# A helical minibinder against NEURL4

The binder covered a patch of β-strands and adjoining loops on human Neuralized-like protein 4 (NEURL4), where exposed hydrophobic side chains lay among polar and charged ones. No experiment stood behind the structures or binding outcomes described here; all were computed predictions.

Target sequence: TLEFLENHGKNILLSNGNRTATRVASYNQGIVVINQPLVPQLLVQVRIDFLNRQWTSSLVLGVITCAPERLNFPASACALKRAAWLLRGRGVFHNGLKICEKFGPNLDTCPEGTILGLRLDSSGGLHLHVNGVDQGVAVPDVPQPCHALVDLYGQCEQVTIVNP

Starting binder, 93 residues: SDALRLFFEARRIIEEGGDPEEALKKAKEAFELFIKEGNLEFAAFTAVFIVDLLKKLGKDPEEIKKWIEIAIELAEKAGNKLLVRIARKLEKE

Computed backbone of the complex, before any changes:
């Protein structure tokens, strides 16, 4: 069963059998990681449940390729300097560096109810899904094993893991 | 939900340097709604936040103790071990 790991950002409260993550303070310290590595045929989906439009930026979505159970998380995912491939706004980032200016929709404008998905294809390509629609390959060859990561940043205050 | 919005409103009041009495009022309203919804985890967490507000406001120790006991009871009923630890730490302070 997919759950968020107990090791998470300091401002996160896990609930609903660890399938719901809520950032309960501030605007950051909201990193959560899915408990199982991505494998071909596994689609990890989260629904945006609660947003606060007071902030300009919203959640970050992506993968980490290091072991997540004892990792010390920085205040935000974009500060990860190793083993991270991230979707932020419309951009794709690797270890804090933008490697693609525009990919898929702008995550900063996704409304409450949006279901965001990640999966690996058979070649190790990382796909983004938005409301069930495959947006294509964001990252062509992600090292395995990797784990899906969500940073409940800024606007994004709650997400829930949903079954495909 | 209305409960979660009230909770975040109360927290934002404190984060923005607003009136703690107003934050306390909203937090208590959120608590009641969380109870009504059966959301014991957020009811317990809101009770912890209420304790923090009461301490900052210098409220009656008996009221503070009552809210600590509420937080512990709800966290235990929810089966959330982390919340139980958080609430019991308040009791030791």

In the starting model, binder helix 1 ran across target Phe50, Glu157 and the loop from Val24 to Ser26. Helix 3 covered target Leu13 and Val24, and helix 5 also reached Leu13. Each mutant was made from the best design so far, called the template.

## 1. Leu4 to Ile, Arg5 to Asn, Phe7 to Trp

Binder Leu4 and Arg5 rested against target Phe50, Arg5 formed a salt bridge with target Glu112, and Phe7 grazed target Val24. Together, the mutations were predicted to make the design bind worse, and they were dropped.

The mutant could not be placed reliably on the target. Losing the salt bridge or introducing poorer helix formers may have contributed, but the effects were not separated.

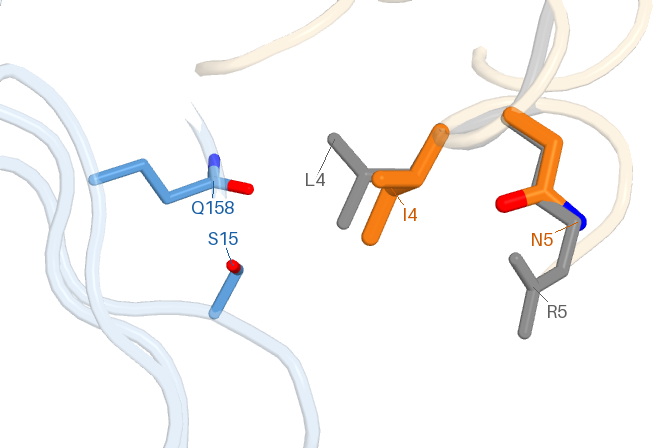
Leu4 to Ile and Arg5 to Asn near target Ser15 and Gln158, with the old binder overlaid on the new pose (old side chains gray, new ones orange, target residues blue). These views use one predicted model apiece and draw its polar contacts as dashes; the discussion ignores those that don't recur across predictions.

## 2. Phe49 to Val, Asp52 to Glu, Lys81 to Glu

None of these binder residues touched the target consistently. The mutant was a predicted improvement and became the template.

The replacements also made no lasting contact, so the interface did not explain the gain.

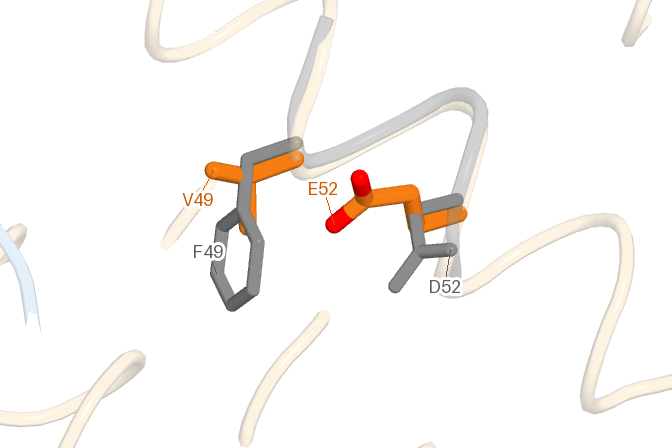
Phe49 to Val and Asp52 to Glu, with no target residue near enough to draw.

## 3. Thr46 to Ala, Val48 to Ala, Glu81 to Lys

Binder Thr46 and Val48 in helix 3, and Glu81 in helix 5, had no stable target partners. This variant was computed to lower affinity sharply and was discarded.

No dependable pose emerged. The smaller alanines may have weakened the binder's internal packing, although the charge reversal could also have mattered.

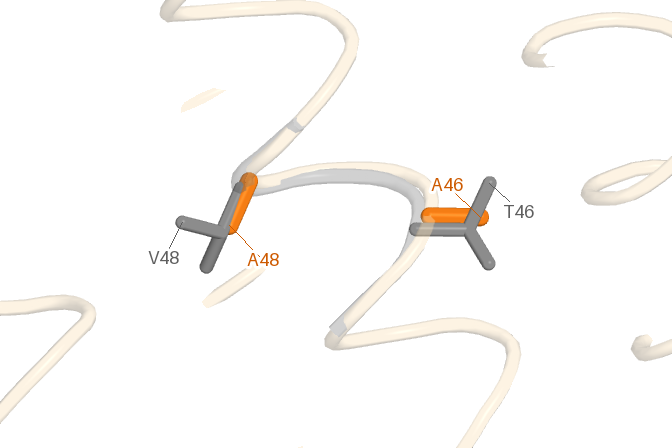
Thr46 to Ala and Val48 to Ala, with the old binder overlaid on the new pose and no target residue in range.

## 4. Phe7 to Leu, Glu81 to Lys

In the template, binder Phe7 lay against target Val24, while Glu81 made no regular contact. Introducing both mutations greatly loosened predicted binding, and neither was kept.

The mutant's position on the target was uncertain. Leucine may have filled the ring's space poorly, but its effect could not be separated from that of Lys81.

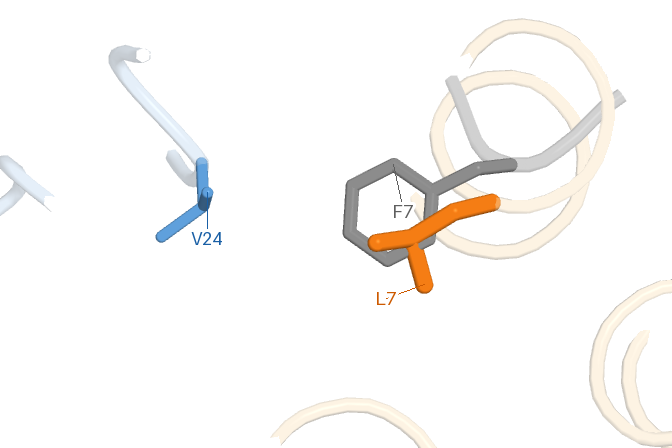
Phe7 to Leu beside target Val24.

## 5. Leu4 to Phe, Val49 to Met, Leu82 to Trp

Binder Leu4 only brushed target Phe50 and Gln158, and Val49 and Leu82 had no persistent contacts. The computed call was far better, and this mutant became the template.

Phe4 packed against target Phe50, Trp82 lightly touched target Leu13 and Val24, and Met49 stayed off the interface. Binder Glu41 gained contact with target Leu13, while binder Phe7 lost its packing against Val24 and binder Glu15 its hydrogen bond to the target Ser26 backbone. The larger aromatic side chains plausibly covered the hydrophobic surface more fully, though this mutant alone could not apportion the credit.

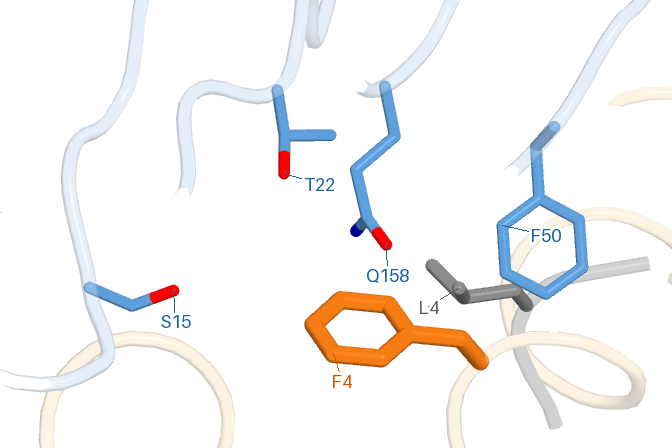
Leu4 to Phe among target Ser15, Thr22, Phe50 and Gln158.

## 6. Ser1 to Trp, Phe42 to Val

Binder Ser1 skimmed target Phe50, whereas Phe42 nestled among target Leu13, Ser15, Thr22 and Val24. The pair left the modelled binder much less sticky toward the target and was rejected.

Trp1 still only skimmed Phe50, and Val42 scarcely reached Leu13 and Ser15. Binder Phe4, Arg5 and Phe7 gained packing, but Arg11 lost its hydrogen bond to the target Arg23 backbone and its packing against Val24. The likeliest cause was that valine was too small to cover the patch beneath the ring.

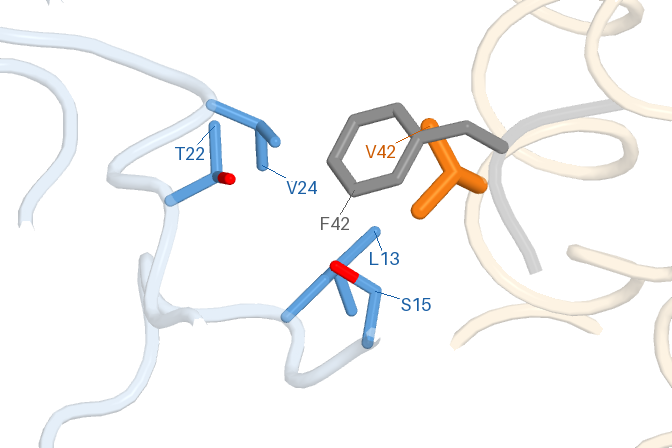
Phe42 to Val with target Leu13, Ser15, Thr22 and Val24.

## 7. Met49 to Val

Binder Met49, in helix 3, had no sustained contact with the target. Changing it alone made the design bind worse in the prediction, so methionine stayed.

Val49 made no such contact either. Methionine's advantage in this template was therefore probably indirect, perhaps through packing between the binder's helices.

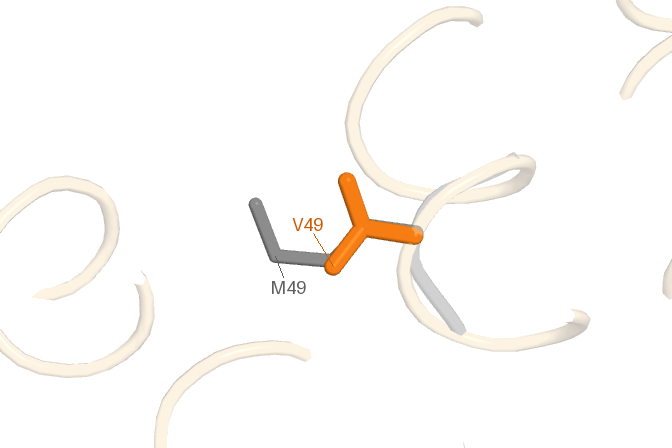
Met49 to Val, with no target residue close enough to show.

## 8. Glu41 to Asn, Met49 to Val

Binder Glu41 leaned on target Leu13 and Ser15, while Met49 lay outside the interface. The mutant was a predicted regression from the template and was set aside.

Asn41 kept the Leu13 contact and hydrogen-bonded to the target Leu14 backbone, while binder Glu15 came near the like-charged target Glu157. Val49 had been unfavorable alone, so asparagine could not be blamed, but its new bond did not rescue the pair.

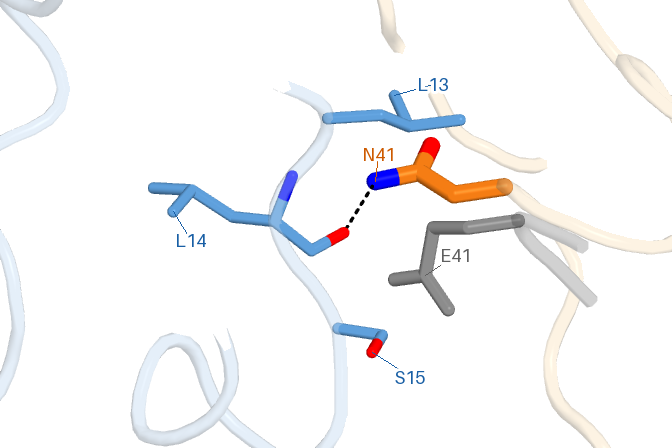
Glu41 to Asn beside target Leu13, Leu14 and Ser15.

## 9. Ile86 to Leu

Binder Ile86, in helix 5, had no regular target partner. The variant was predicted to enhance affinity and became the template.

Leu86 had no partner either, leaving the gain unexplained by contacts. Leucine favors helices more than β-branched isoleucine does, and may have steadied the helix carrying binder Trp82 and Leu83.

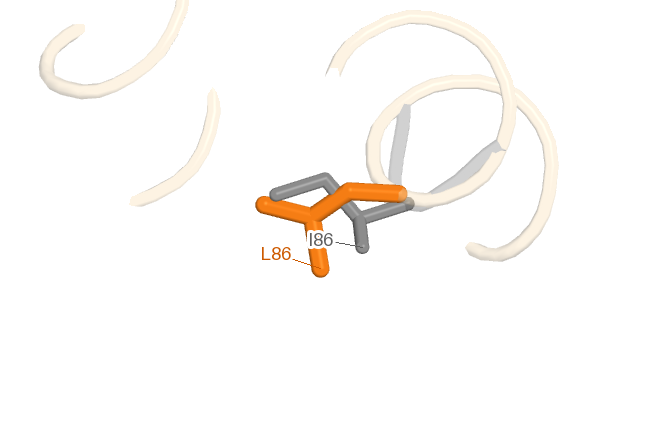
Ile86 to Leu, with no target residue within drawing distance.

## 10. Arg12 to Ser

Binder Arg12 lay against target Asn52 and formed a salt bridge with target Glu157. Built into the template, the mutation loosened computed binding and was not retained.

Ser12 only grazed Asn52 and could not form the bridge. Binder Arg11 also traded its contacts with target Ala25 and Ser26 for a hydrogen bond to the Val24 backbone. The result suggested that position 12 benefited from both length and positive charge.

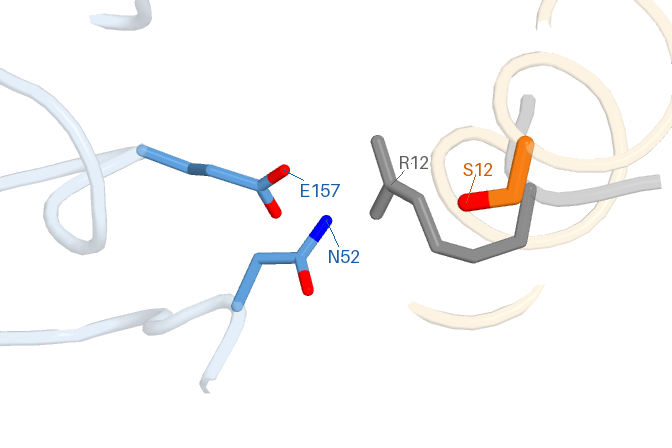
Arg12 to Ser with target Asn52 and Glu157.

## 11. Val48 to Ile, Met49 to Val, Glu81 to Lys

All three binder residues lacked lasting target contacts. The predicted call was no appreciable difference, and the template stood.

The new side chains lacked such contacts too. Because Val49 alone had been detrimental, another change apparently compensated, possibly the larger Ile48 restoring internal packing. Lys81 was tolerated in this combination.

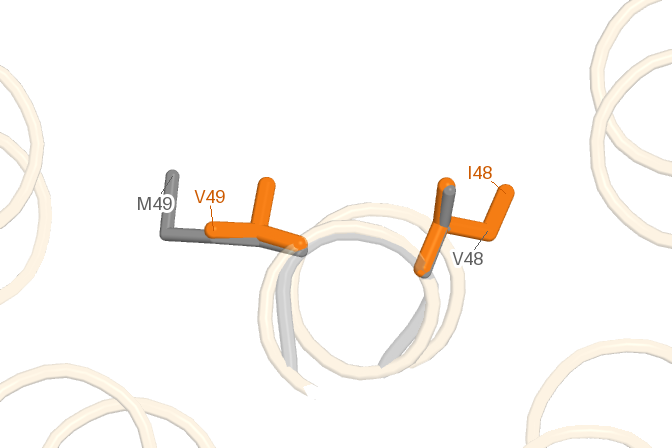
Val48 to Ile and Met49 to Val, with no target residue near enough to appear.

## 12. Glu16 to Arg, Glu81 to Arg, Arg85 to Glu

Binder Glu16 hydrogen-bonded to target Gln54, while Glu81 and Arg85 had no stable target partners. These charge reversals left the modelled binder about as sticky as before and were not adopted.

None of the replacements engaged the target steadily. Binder Arg11 lost its contacts with target Ala25 and Ser26, and binder Glu15 approached target Glu157. The Gln54 bond seemed dispensable, unless the other mutations offset its loss.

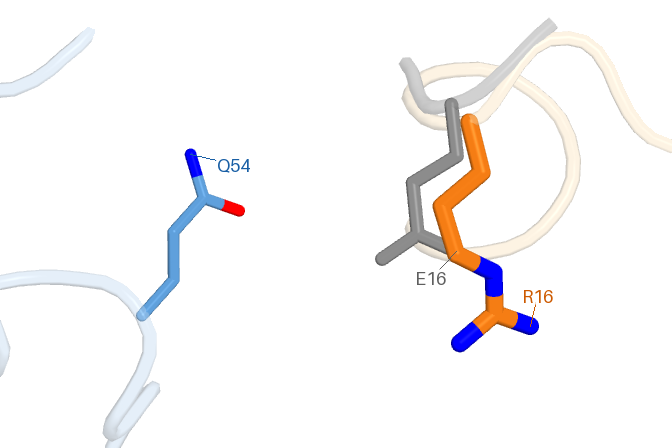
Glu16 to Arg near target Gln54.

## 13. Arg12 to Tyr, Met49 to Leu, Glu81 to Lys

Of these binder residues, only Arg12 engaged the target, at Asn52 and Glu157. The combination was predicted to make the design bind far worse and was dropped.

No trustworthy pose was found. Tyrosine could not supply the salt bridge, which fit the earlier serine result, though the other mutations may have deepened the loss.

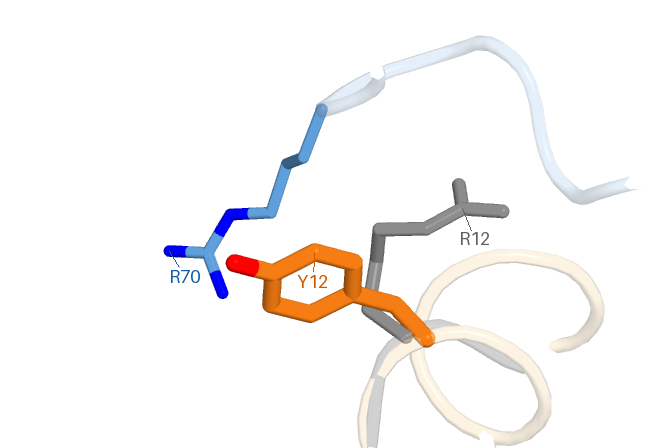
Arg12 to Tyr with target Arg70, the old binder overlaid on the new pose.

## 14. Phe4 to Tyr, Arg11 to Tyr, Glu41 to Val

Binder Phe4 contacted target Phe50 and Gln158, and Glu41 contacted target Leu13 and Ser15. Binder Arg11 lay along target Val24 and Ala25 and hydrogen-bonded to the backbones of Arg23 and Ser26, despite Arg23's like charge. The mutant was a large predicted regression, and the template was kept.

Its pose was too uncertain to assign contacts. Losing arginine's backbone bonds was a plausible cause, but none of these mutations was tested alone.

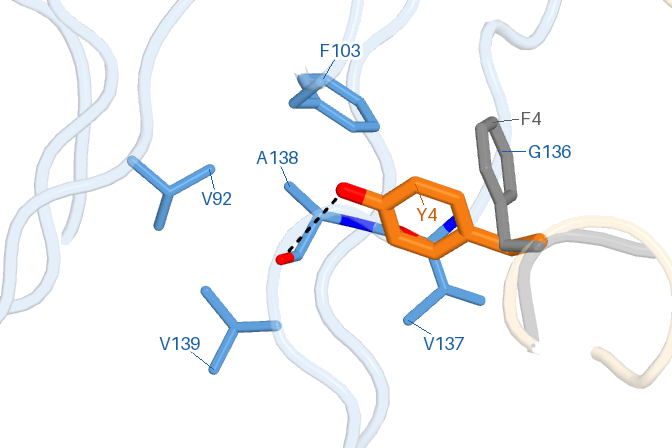
Phe4 to Tyr near target Val92, Phe103 and Gly136 to Val139, with the old binder overlaid on the new pose.

## Final design and target preferences

Mutant 9 was the best design, predicted to bind far better than the start and with a confidently modelled interface. It carried Leu4 to Phe, Phe49 to Met, Asp52 to Glu, Lys81 to Glu, Leu82 to Trp and Ile86 to Leu.

Final sequence: SDAFRLFFEARRIIEEGGDPEEALKKAKEAFELFIKEGNLEFAAFTAVMIVELLKKLGKDPEEIKKWIEIAIELAEKAGNEWLVRLARKLEKE

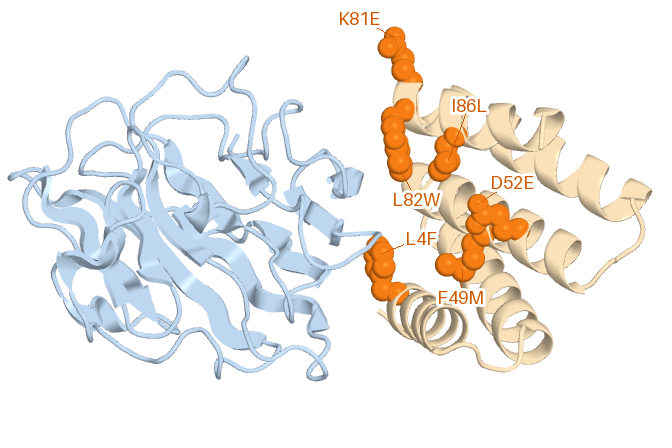
The final complex, with the target pale blue, the binder pale orange and side chains differing from the start as orange spheres.

The predictions favored large hydrophobic side chains, mostly aromatic, over two target patches. Binder Phe4 and Phe8 covered target Phe50, while binder Phe42 and Phe45 covered target Leu13 and Val24, with Trp82 and Leu83 joining them at Leu13. Long, positive side chains suited the polar surface nearby, where binder Arg11 bonded to the target backbone and Arg12 paired with target Glu157. Away from the interface, the models preferred methionine to valine at binder position 49 and leucine to isoleucine at 86.

The predictions argued against removing Arg12. Less directly, since the evidence came from combined mutations, they also disfavored shrinking Phe42, replacing Phe7 or Arg11, and trimming binder positions 46 and 48 to alanine.